Editing a nanobody against a leucine rich repeat variant from Roseateles

The nanobody covered a surface of short helices and connecting loops on its target, a leucine rich repeat variant from an unclassified Roseateles (possibly one domain of the protein). This surface mixed exposed aromatic rings with small polar and acidic side chains.

Target sequence: MICSAEEFARLRISQIPAEQERAGSDDAPADVWLAVIERYPDMREWVANNKTVPLEVLDRLANDPSTAVRYTVAGKRKLSQDLQRALMRDPDSSVRHALACNAKCDTAVLAELTSDEEPFVSDAAKKRLQVRSGAL

Starting nanobody: QVQLQESGGGLVQAGGSLRLSCAASGSIAGARTITWYRQAPGKQREWVATMFIYDRTDYASSVEGRFTLSRDNAKNTVYLQMNSLKPEDTAVYYCNLEIDSVKYWGQGTQVTVSS

Structure prediction before any mutation:
Amino acid sequence: MICSAEEFARLRISQIPAEQERAGSDDAPADVWLAVIERYPDMREWVANNKTVPLEVLDRLANDPSTAVRYTVAGKRKLSQDLQRALMRDPDSSVRHALACNAKCDTAVLAELTSDEEPFVSDAAKKRLQVRSGAL
Amino acid sequence: QVQLQESGGGLVQAGGSLRLSCAASGSIAGARTITWYRQAPGKQREWVATMFIYDRTDYASSVEGRFTLSRDNAKNTVYLQMNSLKPEDTAVYYCNLEIDSVKYWGQGTQVTVSS
């Protein structure tokens, strides 16, 4: 368990592979994650990348001004339907593409993404729907 | 302002290979997307392939398995390796970079695949 924002920051920049793995895999209390977001803004995408980060933290990061952070959130397997609907309307096409490629994206959200103005988003959504139908 | 120059186009027989290069006048390390488009005479511009952050890639279905994106940040250059070329791949190929929400376009390089 990661017990402080300072511990997360140390693990994330560590040159020891086991410590970097903990930054991606260890859980932490939600207030620790929120403290990282406040005190270490350059590490927000790595908070989103952590396998244990709770939905309430992902909700906060889905509104981050950094596209890299929102891009990372869009790839998370635990997105709520409300969060997916927010991300499918993201102004950045790379965020919408990441959502279209997400194996856990709801079929209804994917169906809407097939009409996205950006070809690499709409094509990704069509491919994902085809995989789900067993056509591939 | 970043300037892009495509190269590596030319005439090739069907089944052949070409490698396109897109050389940037500035750093490409911060590029959010690196995209190749193509446009055949009388047709609308068509998406070919995109590289995203963390070097994740996606390809149009018509080229998947035949084309491969790569980049060399030290040379500020993006590559499109095109294998098993078909006559329908004939087009002008354009490189596009998005950096800091600004999109930069190259002038294009002609690829002609003879049957």
């Amino acid at each position: 368990m990661i017990c402080s924002a300072e511990e997360f920051a140390r693990l994330r920049i560590s040159q020891i592979p086991a410590e970097q793995e903990r930054a991606g895999s260890d859980d932490a209390p939600a207030d620790v994650w929120l403290a990282v977001i406040e005190r270490y803004p350059d590490m927000r995408e790595w908070v989103a990348n952590n396998k244990t980060v709770p939905l309430e933290v992902l909700d906060r990061l889905a509104n981050d001004p950094s596209t890299a952070v929102r891009y990372t959130v869009a790839g998370k397997r635990k997105l709520s339907q409300d969060l997916q609907r927010a991300l499918m309307r993201d102004p950045d096409s790379s965020v919408r593409h990441a959502l279209a490629c997400n194996a856990k994206c709801d079929t209804a959200v994917l169906a809407e993404l097939t009409s996205d103005e950006e070809p690499f988003v709409s094509d990704a959504a069509k491919k994902r729907l085809q995989v789900r139908s067993g056509a591939l | 302002q970043v300037q892009l120059q495509e190269s590596g186009g030319g005439l090739v027989q069907a089944g052949g290979s070409l490698r396109l290069s897109c050389a940037a006048s500035g750093s490409i390390a911060g590029a959010r997307t690196i995209t190749w488009y193509r446009q055949a005479p009388g047709k609308q511009r068509e998406w070919v392939a995109t590289m995203f952050i963390y070097d994740r890639t996606d390809y149009a279905s018509s080229v998947e398995g035949r084309f491969t994106l790569s980049r060399d940040n030290a040379k500020n250059t993006v590559y499109l390796q095109m294998n098993s070329l078909k006559p329908e791949d004939t087009a002008v190929y354009y490189c596009n970079l998005e950096i800091d929400s600004v999109k930069y376009w190259g002038q294009g390089t002609q690829v002609t695949v003879s049957s």

Numbering runs sequentially along each chain and follows no antibody scheme. The target's helices presented E45, T67, A68, Y71, S93, S94, H97, F120 and D123, and its loops added D92 and E118. Each design was made by editing the best nanobody so far, called the working design, and was compared with it. All structures and effects on binding were computed, so they are informed guesses rather than measurements.

1. F52→L/R56→N/S101→G. In the binder's CDR2, F52 had rested against target Y71, S94, H97 and F120, and R56 had hydrogen-bonded to Y71 and H97. S101 in CDR3 had no lasting contact. The design was predicted to bind more tightly and became the working design. L52 kept target S94 and H97, N56 kept the bond to Y71, and binder E98 and D100 gained hydrogen bonds to target S93 and T67, respectively. Smaller side chains may have let CDR3 settle closer, though no single edit could be credited.

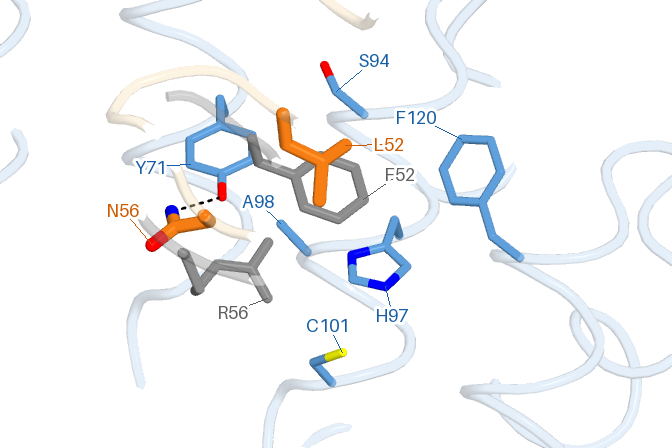
F52→L and R56→N near target Y71, S94, H97 and F120, with old side chains gray, new ones orange and target residues blue. Here and below, any dashes link polar atoms that lie close in one sampled model; some don't hold up in repeat predictions, and the text doesn't count them.

2. T33→N/D58→H. T33 in CDR1 had grazed target D92, S93, S94 and F120, while D58 in CDR2 had hydrogen-bonded to H97. Predicted binding was much weaker, and the edits were dropped. No reliable pose emerged, so crowding at position 33 or loss of the bond to H97 remained only possibilities.

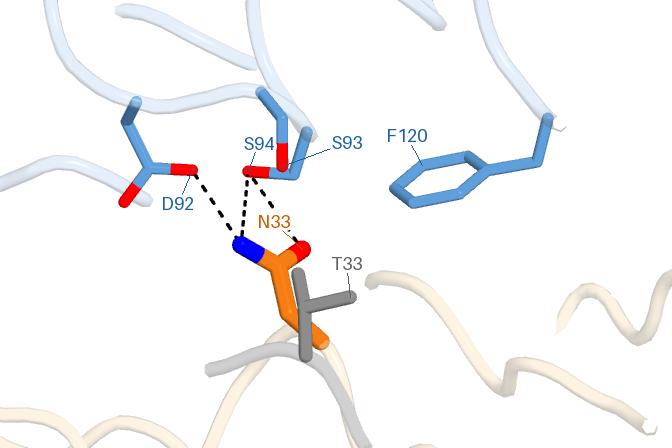
T33→N beside target D92, S93, S94 and F120.

3. I34→L. This CDR1 residue had made no consistent contact with the target. The design was predicted to bind more weakly and was set aside. L34 made none either, but hydrogen bonds from binder Y37 to target E118 and from binder D100 to target T67 disappeared. The changed branching may have shifted the binder's loops indirectly.

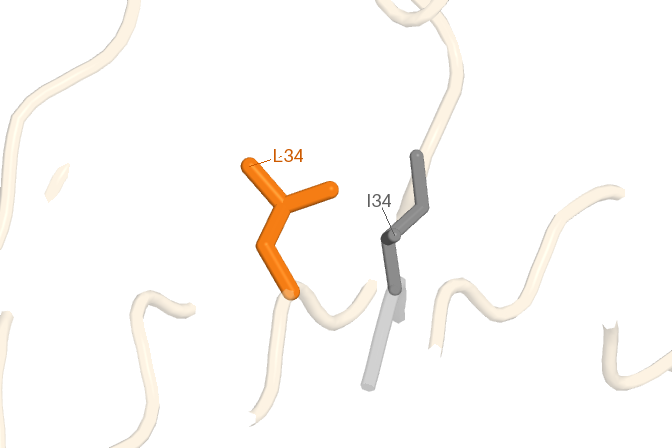
I34→L, with no target residue close enough to draw.

4. R32→L/L52→H/G101→R. R32 in CDR1 had no stable partner, L52 had lain against target S94 and H97, and G101 had brushed P91 and D92. The edits were discarded because the design was predicted to bind far more weakly. It had no dependable pose. A polar ring at 52 or a long side chain at 101 may have fitted poorly.

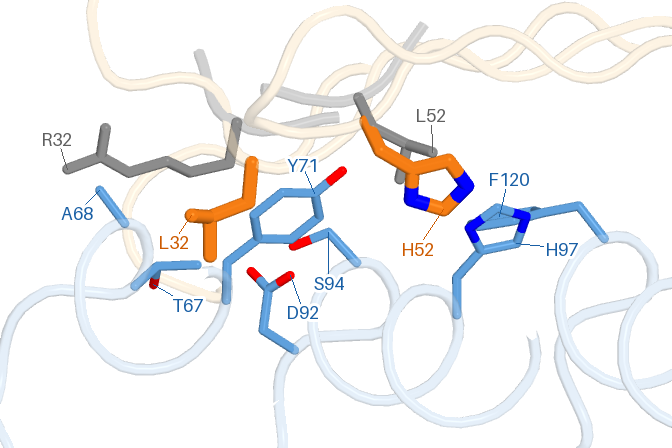
L52→H and R32→L, laid onto the earlier design's pose, near target T67, Y71, S94 and H97.

5. Y54→L/G101→F. Y54 in CDR2 had hydrogen-bonded to target E45 and leaned on E45 and Y71, while G101 had skimmed P91 and D92. Much weaker binding was predicted, and the working design stood. L54 kept only Y71, and F101 scarcely reached D92. Leucine cannot donate a side-chain hydrogen bond, and the new ring found little to cover, so both edits may have contributed.

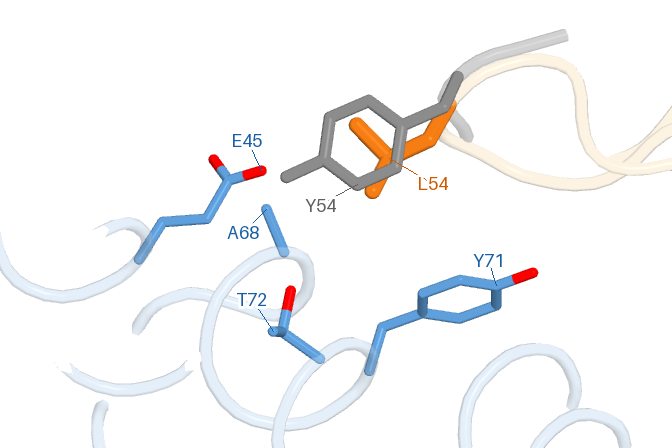
Y54→L among target E45, A68, Y71 and T72.

6. Y54→F/N56→R/E98→S. Y54 had bonded to target E45, N56 to Y71, and E98 in CDR3 to both the side chain and backbone of S93. This design was predicted to bind more weakly and was not kept. F54 and R56 still touched target Y71, but all those hydrogen bonds were gone, and S98 had no regular partner. Their loss probably outweighed any relief from removing a negative charge near target D92.

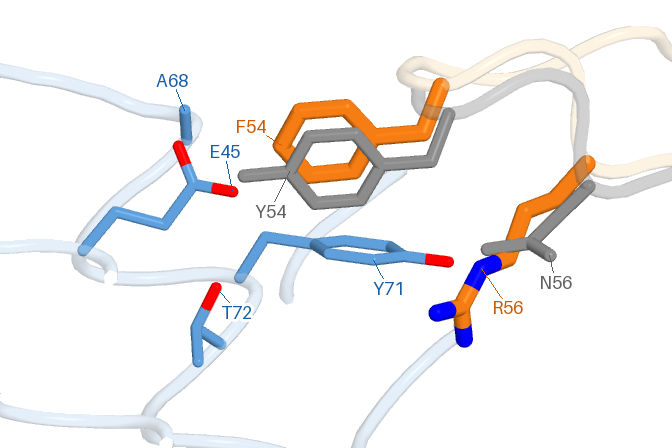
Y54→F and N56→R near target E45, A68, Y71 and T72.

7. T33→L/T50→H. T33 had lightly touched target D92, S93, S94 and F120, and T50 in CDR2 had sat against F120. The pair was predicted to bind much more weakly and was abandoned. No credible pose was found. Both edits added bulk near target F120, where room may have been scarce.

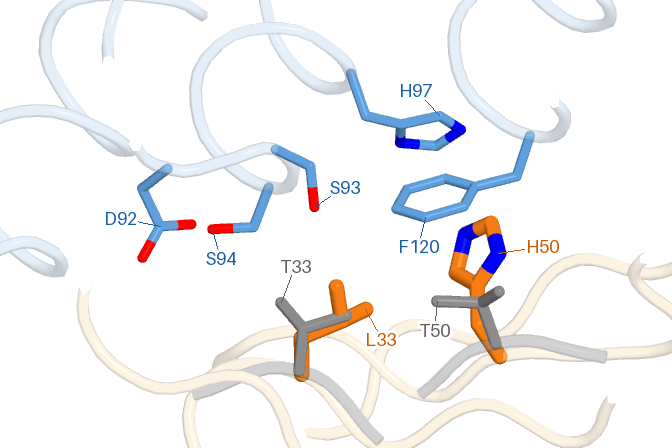
T33→L and T50→H near target S94, H97 and F120.

8. T50→F. The threonine had contacted the ring of target F120. With this edit alone, predicted binding was far weaker, so T50 stayed. The complex could not be placed with confidence. Aromatic rings often pair well, but here the added ring probably competed for space that F120 already filled.

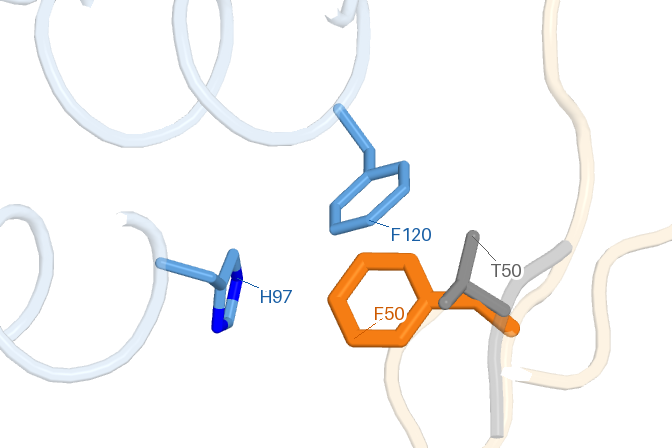
T50→F beside target H97 and F120.

9. L52→S. The leucine had covered target S94 and H97. The serine design was predicted to bind far more weakly, and L52 was retained. No trustworthy pose was available, but serine was probably too small and polar to fill the space between the chains.

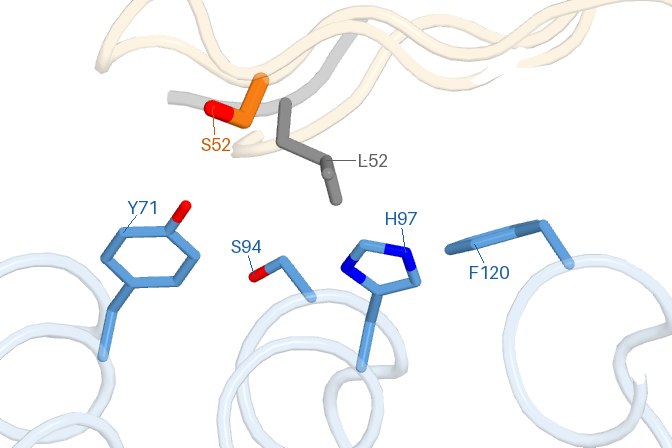
L52→S, laid onto the earlier design's pose, near target Y71, S94, H97 and F120.

10. T35→K/L52→Q/Y54→E. T35 in CDR1 had just reached target F120, L52 had met S94 and H97, and Y54 had bonded to E45. The prediction was for much weaker binding, and nothing was carried forward. The pose was uncertain. Plausible causes included a long charged lysine near target F120, a polar group at 52, and a glutamate repelled by target E45.

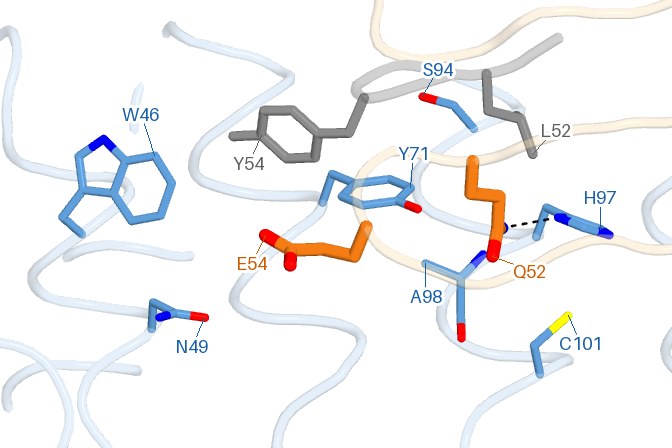
L52→Q and Y54→E near target W46, Y71, S94 and H97.

11. D100→R/G101→K/K103→R. In CDR3, D100 had hydrogen-bonded to target T67 and, through backbone, to D92. G101 had grazed P91 and D92, and K103 had formed a salt bridge with E118. The design was predicted to bind more weakly and was passed over. R103 preserved the bridge, but R100 and K101 found no lasting partners. Positive charge near an acidic loop apparently could not replace well-placed hydrogen bonds.

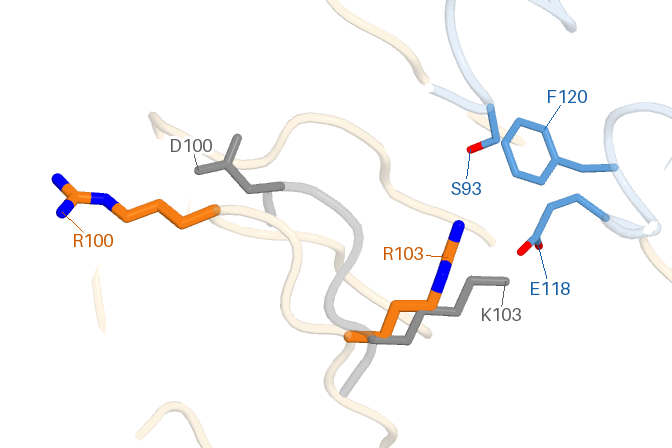
K103→R and D100→R, with the old binder laid onto the new pose, near target S93, E118 and F120.

12. I53→F/D58→P. I53 in CDR2 had rested on target A68 and Y71, and D58 had bonded to H97. Binding was predicted to be far weaker, which left the working design unchanged. F53 spread over target T67, A68, Y71 and S94, while P58 touched H97 and F120 without the hydrogen bond. Broader contact was not enough, perhaps because that bond mattered or proline strained the binder's backbone.

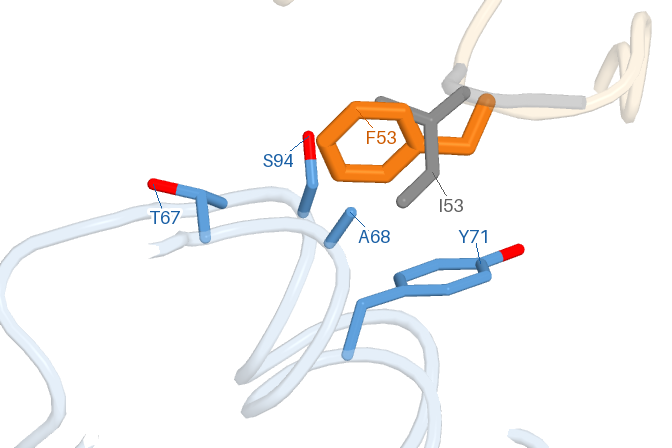
I53→F among target T67, A68, Y71 and S94.

13. R32→N/I53→P. R32 had lacked a consistent partner, and I53 had touched target A68 and Y71. Predicted to bind more tightly, this became the working design. N32 also had no regular contact, P53 lay against target Y71 and S94, and binder E98 gained contact with target D92. Proline may have steadied CDR2 in a suitable shape, although its effect was not separated from that of N32.

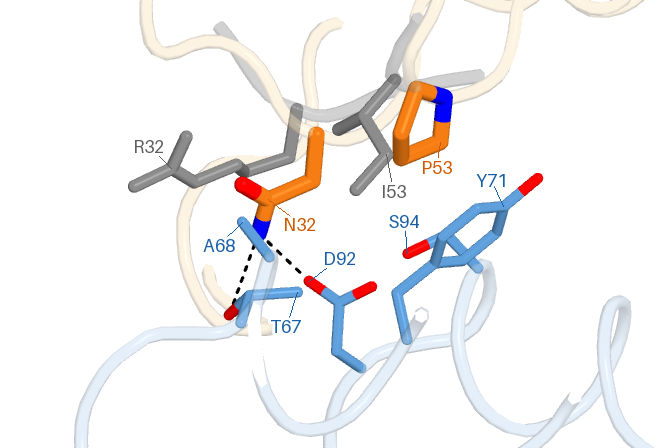
I53→P and R32→N near target T67, A68, Y71, D92 and S94.

14. T50→A. T50 had sat against target F120. The design was predicted to bind more tightly, and the edit was carried forward. A50 still touched F120, and binder T35 now pressed against that ring too. Binder W47 gained a hydrogen bond to target D123, and binder D58 regained close contact with target H97. The smaller side chain probably let F120 nestle deeper, consistent with the result for phenylalanine at 50.

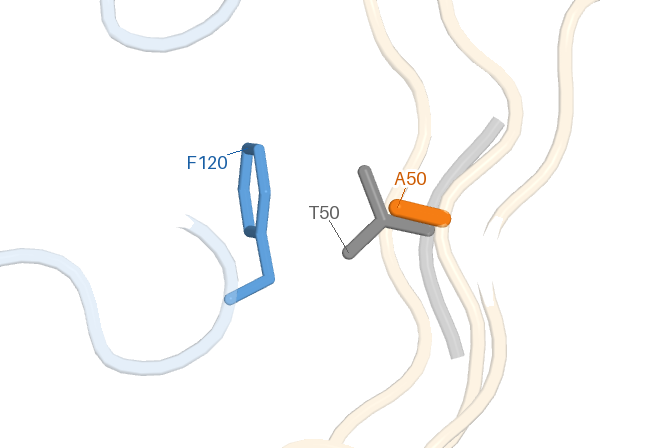
T50→A beside target F120.

15. K103→N. The lysine had formed a salt bridge with target E118. Weaker binding was predicted, so K103 was kept. N103 had no stable contact, and binder A31 lost its hold on target T67 and A68. Being short and neutral, asparagine could not replace the charge pair, which was the likely cost.

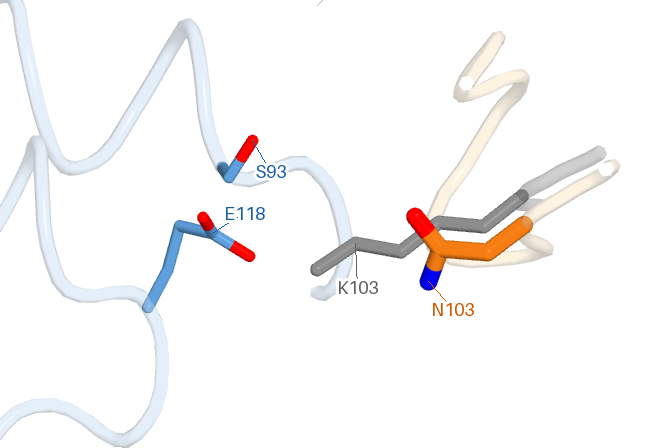
K103→N near target S93 and E118.

16. L52→Q/Y54→H/D100→W. L52 had contacted target S94, H97 and F120, Y54 had bonded to E45 and touched Y71, and D100 had bonded to T67 and D92. The design was predicted to bind much more weakly and was not adopted. Yet Q52 hydrogen-bonded to target H97, H54 to E45 and T72, and W100 to the backbone of P65. Binder A31 and T35 lost their contacts, and D100's bond to target T67 was gone, but the contacts did not clearly explain so large a drop.

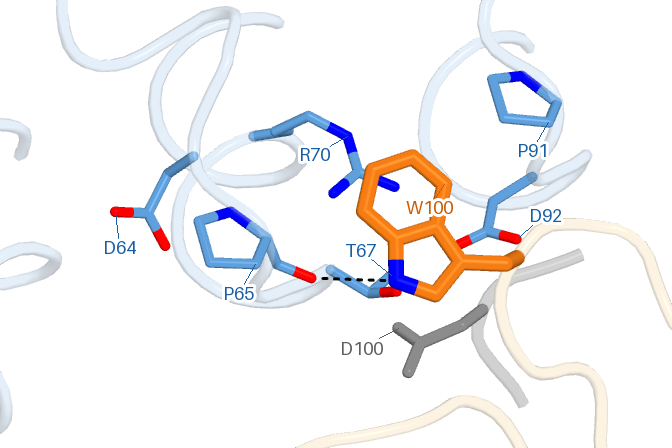
D100→W near target P65, T67, R70, P91 and D92.

The best design overall was design 14, which carried R32→N/T50→A/F52→L/I53→P/R56→N/S101→G. It had a confidently modelled interface and was predicted to bind far more tightly than the starting nanobody.

Final nanobody: QVQLQESGGGLVQAGGSLRLSCAASGSIAGANTITWYRQAPGKQREWVAAMLPYDNTDYASSVEGRFTLSRDNAKNTVYLQMNSLKPEDTAVYYCNLEIDGVKYWGQGTQVTVSS

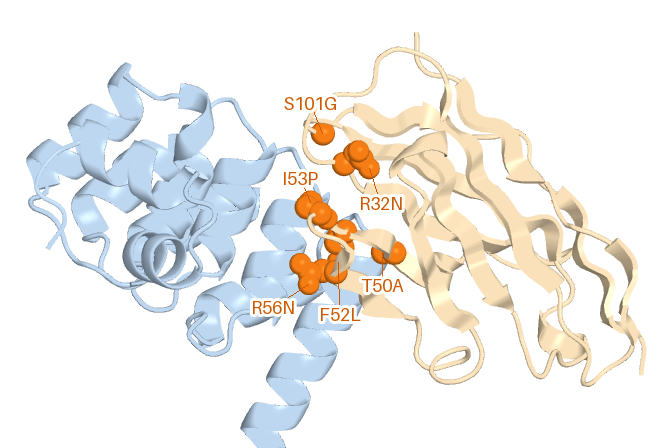
The whole final complex, with the target pale blue, the binder pale orange and side chains that differ from the start shown as orange spheres.

Against this target, the predictions favored a compact, nonpolar center. Alanine at binder position 50 left room for target F120, flanked by binder T35 and W47. Leucine at 52 covered target S94, H97 and F120, and proline at 53 met Y71 and S94.

Around that center, the predictions favored precisely placed polar groups. Binder Y54 bonded to target E45, N56 to Y71, D58 to H97, E98 to S93 and D100 to T67, while binder Y37 and K103 both held target E118. The evidence was clearest for a long, positive side chain at 103, since edits at 54, 56, 58, 98 and 100 came only in combinations.

Single edits argued against a large ring at 50, serine at 52, leucine at 34 and asparagine at 103. Combined edits suggested avoiding other polar residues at 52, added bulk at 33 or 101, and replacement of the CDR3 acids merely because target D92 lay nearby.